Designing a minibinder against a bacterial DUF4279 domain-containing protein

A tyrosine lay near the end of one strand of the target, a bacterial DUF4279 domain-containing protein, on a surface that also carried phenylalanines, charged side chains and several loops. The binder was a helical miniprotein of 92 residues. All structures and outcomes here came from computational modelling, and none was tested by experiment.

Target sequence: MAQLERSVATLRLMGDELVPEEVSRLLNAEPTSAHVKGPQFLSEPSGRIVTRNSGMWRLQATDSEPEDLNGQVSELLGRVTSDPSVWHELTARFRVDLFCGWFMGSGNEGVEILPSTMLALGQRGIRLSLDIYGPDTSDGDSSDEASPQG

Starting binder sequence: MSRREREKENRVAVRILLRQMEYMIENHDFLTEESFRELIYLYRKVKAVRGLEALSQEEAKRLYLFIKDYEFEFVEWIAKALYKLVRRAMAR

This is the structural model for those sequences.
């Protein structure tokens, strides 16, 4: 089984009451990006009023090609606190996941998740959330039997 | 620089764009009515041919601005690839 072509991973904390600065202090880390849930704001490029669906704090791992989910988890968890009491508090207050983009290069690829990776995520209460993108099937795309249109 | 690899990247990016737009359509409560109508309009045009060639230069600019407005709702780690693809459509 071929190794998955590319993986990306982001540690996310999400919640309507999330205060980015508080999360940064608790995790002892600066996020890649963070925001509070609404209020509305005026987008300068479009002039459109935009709202945020939820408060969010995100820390992005280094992209990997071929995939390296285990290395990405190690990278992210090495950049934040390991204090169990902090993780207990955060998972009680927020949805916490490792949001992964998995990009397949062919029709049959795999990822091996090490026991240490599963344990590290599980002990902290971190969900593993996968957004998996199938390979390009160019020869079949002209008559593509894709999902319902709407 | 491989033309085949560029075409593959474009097709992958369009698939990701469509999937992200579909997610936002299914989870549209946070969008303004104006944003939702824009999303539906652009989605239907791209979906019909599974590519950006269905969009006029103006419509490609509208998609570009929409992606920038909602880049955190779009998959952020691929946003640069989506912007590149859309900018190419805007220039044609």
């Amino acid at each position: 089984m071929a190794q998955l072509e590319r993986s990306v991973a982001t540690l996310r904390l999400m919640g309507d009451e999330l205060v980015p600065e508080e999360v940064s202090r608790l995790l002892n880390a600066e996020p890649t990006s963070a925001h509070v849930k609404g209020p509305q704001f005026l987008s300068e490029p479009s002039g459109r009023i935009v709202t945020r669906n939820s408060g969010m704090w995100r820390l992005q791992a280094t992209d990997s090609e071929p995939e390296d989910l285990n290395g990405q988890v190690s990278e992210l968890l090495g950049r934040v606190t390991s204090d169990p009491s902090v993780w207990h508090e955060l998972t009680a207050r927020f949805r916490v996941d490792l949001f992964c983009g998995w990009f397949m290069g062919s029709g049959n690829e795999g990822v091996e998740i090490l026991p240490s990776t599963m344990l590290a995520l599980g002990q902290r209460g971190i969900r593993l959330s996968l957004d998996i993108y199938g390979p390009d099937t160019s020869d079949g795309d002209s008559s593509d039997e894709a999902s319902p249109q709407g | 620089m491989s033309r085949r690899e560029r075409e593959k990247e474009n097709r992958v990016a369009v698939r990701i764009l469509l999937r992200q737009m579909e997610y936002m359509i299914e989870n549209h409560d946070f969008l303004t009515e104006e944003s939702f109508r824009e999303l539906i309009y652009l989605y239907r045009k791209v979906k019909a041919v599974r590519g950006l060639e269905a969009l006029s230069q103006e419509e490609a600019k509208r998609l570009y601005l929409f992606i920038k407005d909602y880049e955190f709702e779009f998959v952020e780690w691929i946003a640069k690839a989506l912007y590149k693809l859309v900018r190419r459509a805007m220039a044609r």

Every swap was made in the binder, and each mutant was built on and compared with the current lead, the best design up to that point. At first this was the starting design, which could not be placed on the target with confidence.

The first mutant swapped Leu65 to Asn and Tyr70 to Leu, both in helix 3, and was a poorer predicted binder. It gave up a hydrophobic side chain and an aromatic ring, but neither design had a reliable pose, so contacts could not explain the drop.

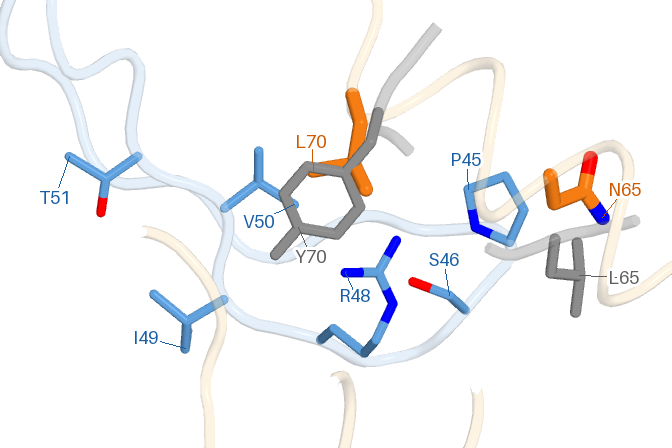
Leu65 to Asn and Tyr70 to Leu near target Pro45, Arg48 and Val50, with old side chains gray, new ones orange and target residues blue. These views use one predicted model apiece and draw its polar contacts as dashes; the text follows the consensus of the predictions, so the two can differ.

With Arg15 to Gln in helix 1 and Tyr70 to Ile in helix 3, computed binding went down. The placement stayed uncertain, leaving no way to tell whether the lost charge or the lost ring mattered.

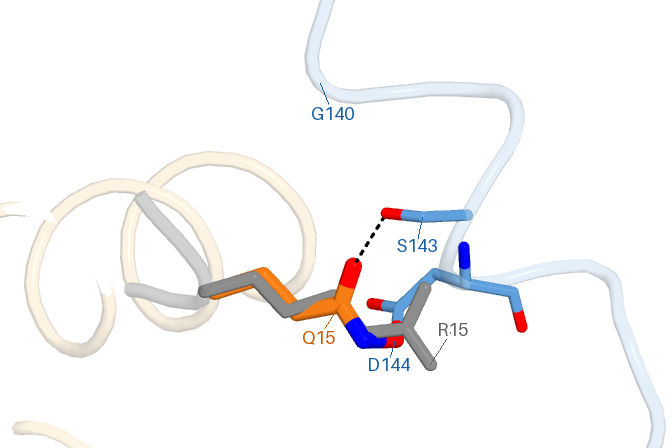
Arg15 to Gln, overlaid near target Gly140, Ser143 and Asp144.

Ile16 to Val in helix 1, paired with Lys47 to Glu in helix 2, left the score about level. This mutant did settle on the target, with Val16 against the ring of target Tyr133, a natural partner for a small hydrophobic side chain. Glu47 found no lasting contact, and the starting design remained the current lead.

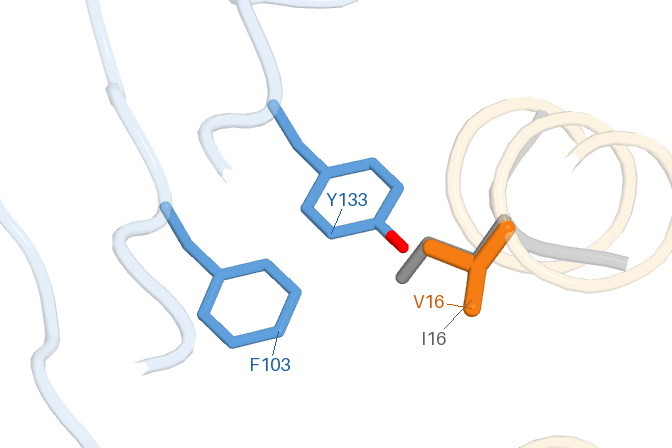
Ile16 to Val beside target Phe103 and Tyr133.

Swapping Ile16 to Leu and, in helix 4, Ile78 to Thr made little difference to computed binding. Leu16 rested on target Tyr133 as valine had, while Thr78 only grazed it. The ring seemed to accept either aliphatic neighbor, and neither swap was kept.

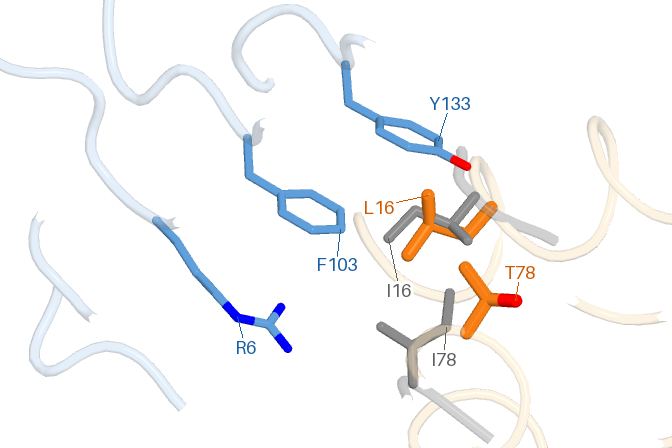
Ile16 to Leu and Ile78 to Thr with target Arg6, Phe103 and Tyr133.

Asn10 to Asp and Tyr23 to Arg, both in helix 1, produced a better predicted binder. The binder now had a defined pose in which Arg23 formed a salt bridge with target Asp131, something the uncharged tyrosine could not have done. Asp10 had no consistent partner. The bridge was the likelier cause, although the swaps were not tested apart, and both went forward in the current lead.

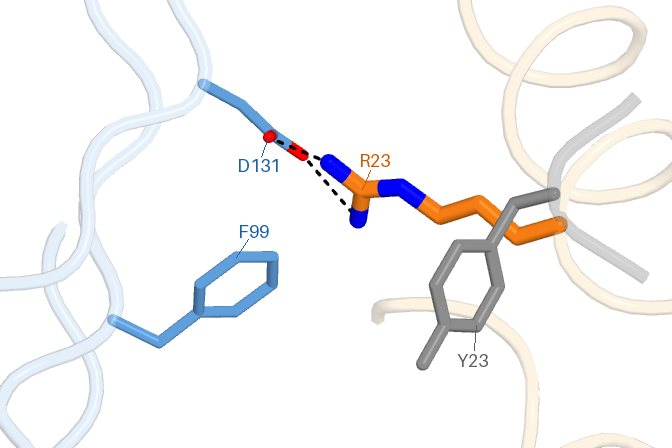
Tyr23 to Arg with target Phe99 and Asp131.

The mutant carrying Ser35 to Tyr in helix 2 and Asp69 to Met in helix 3 was far inferior by the score. Asp69 had hydrogen bonded to target Ser43 and Ser46, formed a salt bridge with Arg48 and lain against Val50, whereas the binder's Ser35 had just brushed target Arg48 and Ile49. The mutant had no dependable pose. Methionine could not reproduce that polar network, and the bulky tyrosine may also have crowded the site.

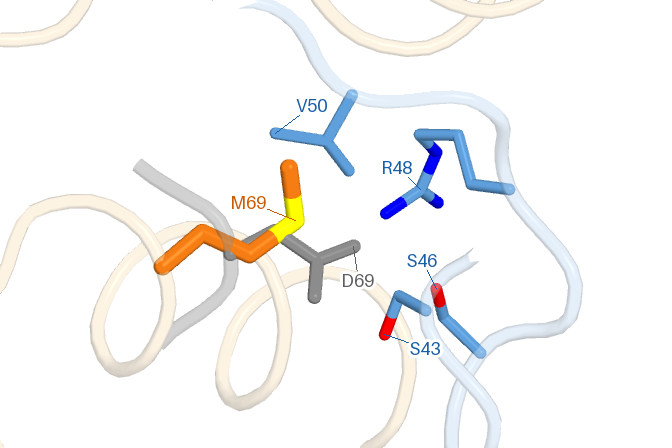
Asp69 to Met, overlaid among target Ser43, Ser46, Arg48 and Val50.

Glu22 to Lys in helix 1 and Phe74 to His, in the loop after helix 3, gave a comparable predicted binder. Neither residue at position 22 held onto the target. Phe74 had made a backbone hydrogen bond to target Arg58; in a shifted pose, His74 instead lay on target Phe99, Gly101, Phe103 and Tyr133 and hydrogen bonded to Asp131. The binder's Arg19 and Gln20 picked up target Tyr133, but its Phe72 left target His35 and Arg52, and its Val75 left Phe99. Gains and losses apparently cancelled, and the current lead stayed.

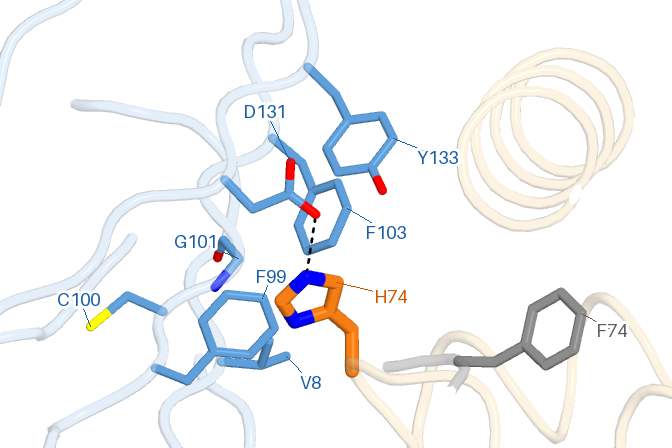
Phe74 to His, overlaid near target Phe99, Phe103, Asp131 and Tyr133.

Computed binding fell with Arg15 to Gly in helix 1 and Trp77 to Met in helix 4. Arg15 had hydrogen bonded to the backbone of target Gly134, and Trp77 had covered target Val8, Phe99, Gly101 and Phe103. The mutant could not be placed reliably. A thin methionine probably filled that hydrophobic patch less well than a broad indole, though glycine could also have loosened helix 1.

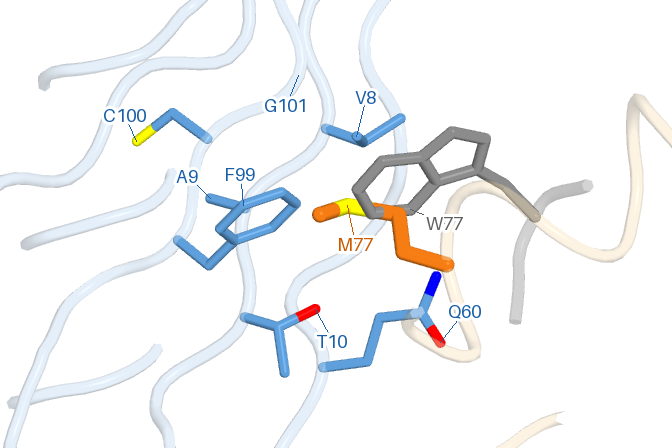
Trp77 to Met near target Val8, Gln60, Phe99 and Gly101.

Arg19 to Lys in helix 1 and Arg50 to His, in the loop after helix 2, left computed binding essentially unchanged. Arg19 had formed a salt bridge with target Asp131 that the shorter lysine did not keep, and position 50 had no regular partner either way. That bridge seemed dispensable, perhaps because the binder's Arg23 was still available to the same aspartate. Neither swap was adopted.

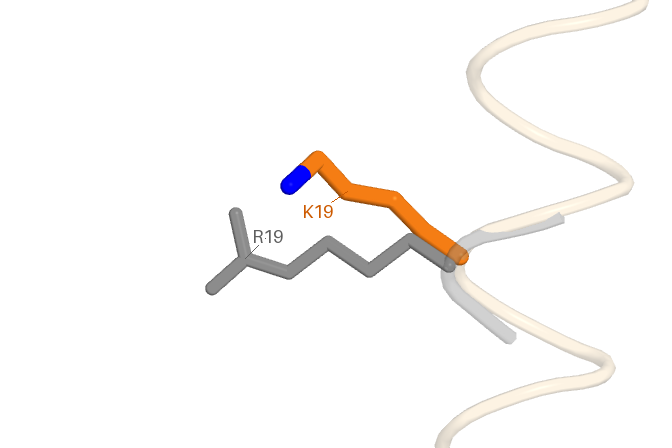
Arg19 to Lys in overlay, with no target residue near enough to draw.

Combining Glu26 to Gln in helix 1 with Phe72 to Trp in helix 3 gave a poorer predicted binder. Glu26 had not engaged the target, but Phe72 had nestled among target Ser33, His35 and Arg52, its backbone hydrogen bonded to Arg58. The pose became uncertain, plausibly because the larger ring did not fit that niche.

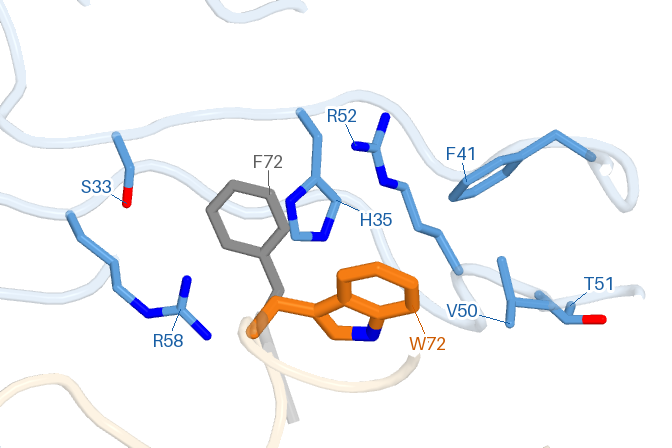
Phe72 to Trp among target Ser33, His35, Arg52 and Arg58.

Phe30 to Leu, in the loop after helix 1, and Glu76 to Tyr in helix 4 made a mutant that was inferior by the score. Phe30 had leaned on target Asn53 with a backbone hydrogen bond to Thr51, and Glu76 had hydrogen bonded to target Ser33. No clear pose survived. Leucine could in principle keep a backbone bond, so replacing the carboxylate with a bulky ring was the more suspect change.

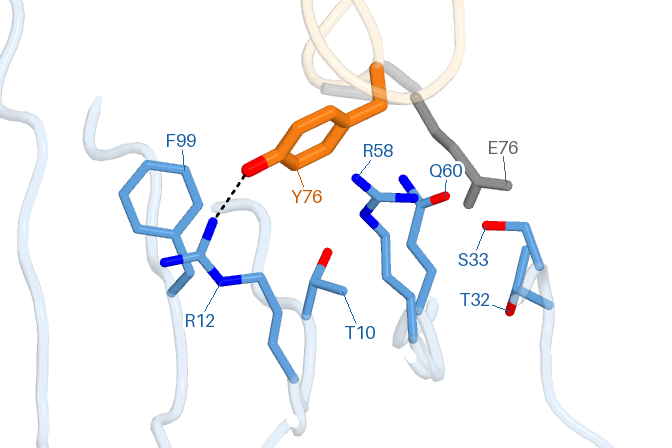
Glu76 to Tyr near target Arg12, Thr32, Ser33 and Arg58.

When the binder's Thr32 was swapped to Leu, in that same loop, and Tyr70 to Ser in helix 3, computed binding dropped sharply. The threonine had rested on target Ile49 and the tyrosine on Val50, and the mutant lost its defined placement. Serine offered little to cover a valine, but leucine may have contributed by disturbing the binder's loop.

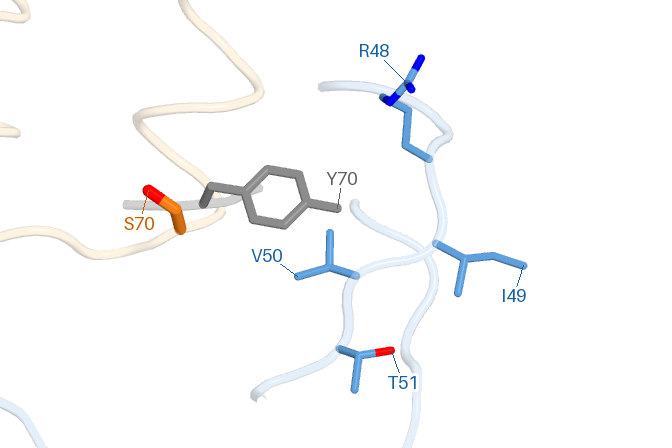
Tyr70 to Ser beside target Arg48, Ile49, Val50 and Thr51.

Asp69 to Gln with Glu76 to Arg was a much poorer predicted binder. Asp69's links to target Ser43, Ser46 and Arg48 and Glu76's bond to target Ser33 gave way to an unresolved pose. Glutamine could still hydrogen bond, so this result and the earlier methionine suggested that position 69 needed a short, charged side chain. Arg76 may have added repulsion from the target's nearby arginines.

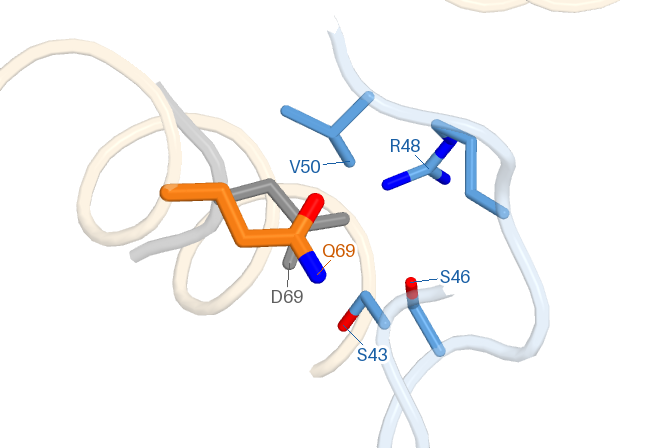
Asp69 to Gln, overlaid near target Ser43, Ser46, Arg48 and Val50.

Glu26 to Arg and Phe30 to His came out about even by the score. Position 26 stayed free of steady contacts, and His30 kept the packing on target Asn53 without the backbone bond to Thr51. The binder's Arg19 gained target Tyr133 and its Phe72 gained Val50, while its Thr32 left target Ile49. A polar ring thus appeared tolerable at position 30, though the current lead was retained.

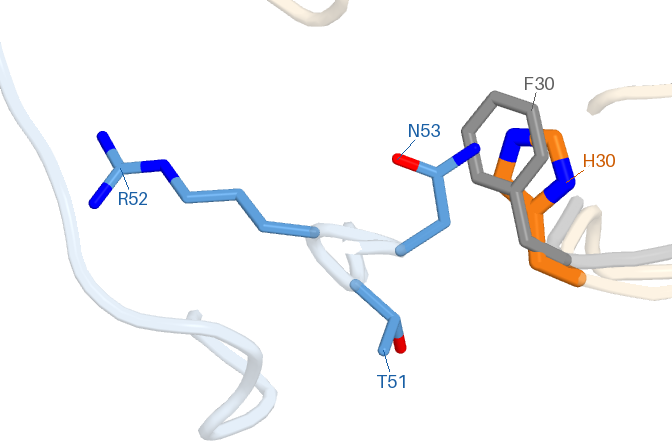
Phe30 to His with target Thr51, Arg52 and Asn53.

The binder's Thr32 to Ala, together with Glu76 to Leu, sent computed binding down. The contacts with target Ile49 and Ser33, respectively, gave way to an uncertain pose. Aromatic, basic and aliphatic replacements for Glu76 had now all accompanied declines, hinting that an acid suited this spot, although each had come with a second swap.

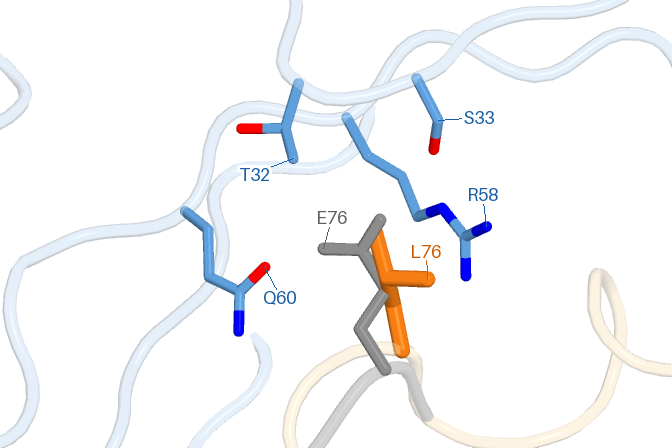
Glu76 to Leu near target Thr32, Ser33, Arg58 and Gln60.

Arg15 to Gln and Val75 to Asp, the latter in the loop before helix 4, yielded a far better predicted binder. Val75 had lain on target Phe99; Asp75 instead formed salt bridges with target Arg12 and Arg58 and hydrogen bonded to Thr10. Gln15 traded the bond to target Gly134 for packing on Tyr133. The binder's Arg23, Glu34 and Phe72 also gained target Phe99, Arg48 and Val50, respectively. An acid paired with two arginines was the most plausible source of the gain, but Gln15, seen earlier only in an undocked design, could have helped. Both swaps entered the current lead.

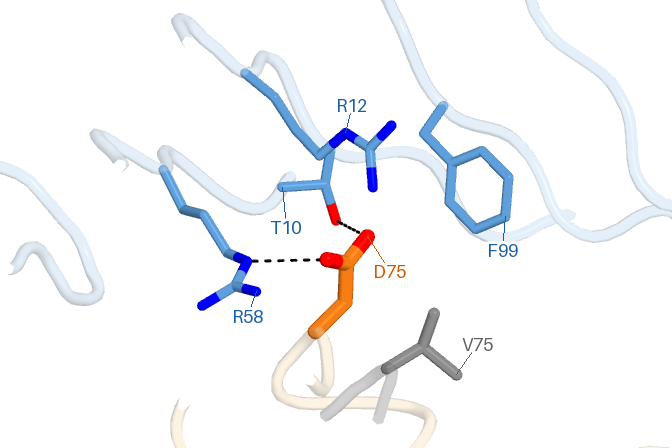
Val75 to Asp among target Thr10, Arg12, Arg58 and Phe99.

With Arg37 to Asn in helix 2 and Glu73 to Phe in helix 3, computed binding went up. Position 37 had no firm contact before or after. Glu73 had hydrogen bonded to and packed against target Asn53, whereas Phe73 bonded through its backbone to target Arg58, as the binder's Phe74 now did too. Because the new bonds were from the main chain, any benefit from the ring was probably indirect. This mutant became the current lead.

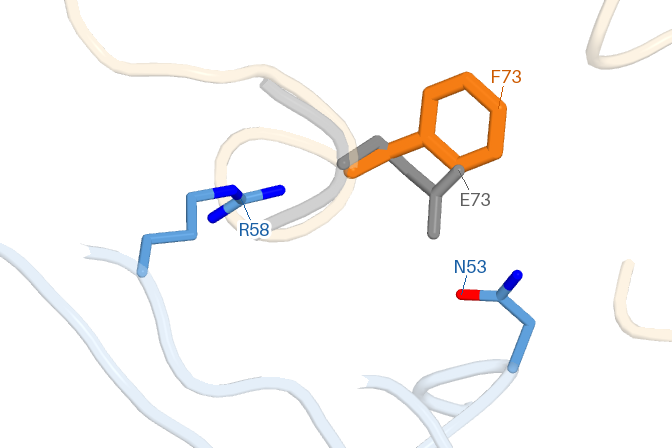
Glu73 to Phe with target Asn53 and Arg58.

Arg11 to Thr in helix 1 and Trp77 to Met made a mutant far inferior by the score. Arg11 had formed a salt bridge with target Asp136, and Trp77 had spanned target Val8, Gln60, Phe99, Gly101 and Phe103, with a backbone bond to Gln60. The pose was no longer dependable. Both mutants with Met77 had declined, which pointed to the indole, though the lost bridge may have shared the blame.

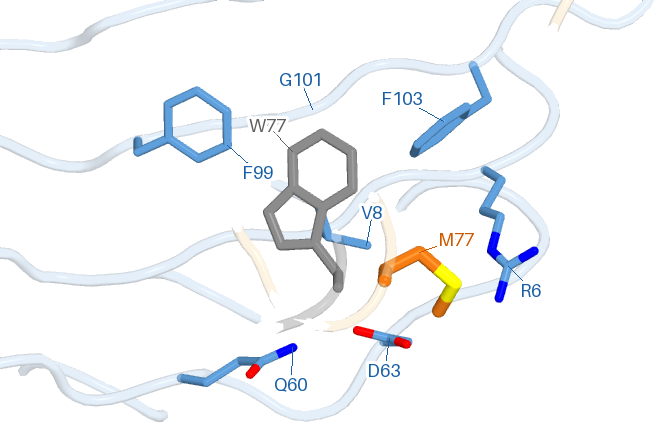
Trp77 to Met near target Val8, Gln60, Phe99 and Phe103.

The best design overall carried Asn10 to Asp, Arg15 to Gln, Tyr23 to Arg, Arg37 to Asn, Glu73 to Phe and Val75 to Asp. It was a far better predicted binder than the start, with a confidently modelled interface.

Final binder sequence: MSRREREKEDRVAVQILLRQMERMIENHDFLTEESFNELIYLYRKVKAVRGLEALSQEEAKRLYLFIKDYEFFFDEWIAKALYKLVRRAMAR

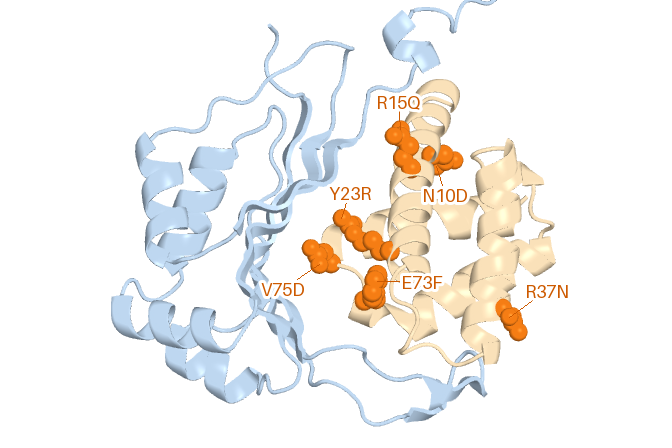
The final complex, with the target pale blue, the binder pale orange and side chains that differ from the start as orange spheres.

The predictions favored a binder that matched the target's charges and covered its hydrophobic patches. That meant acids at binder position 75, facing target Arg12 and Arg58, and at 69, facing Ser43, Ser46 and Arg48, with arginines at 23 and 11 for target Asp131 and Asp136. It also meant tryptophan at 77 over target Val8, Phe99, Gly101 and Phe103, phenylalanine at 72 by target His35 and Arg52, and tyrosine at 70 on target Val50. Binder residues 12, 15 and 16 supplied smaller side chains for target Phe103 and Tyr133, and the backbone of 72 to 74 bonded to target Arg58.

The predictions argued against neutralizing the binder's Asp69, shrinking its Trp77 or Tyr70, enlarging its Phe72, or replacing its Glu76 or Thr32. Since every swap was tested in a pair, each of these preferences remained an inference.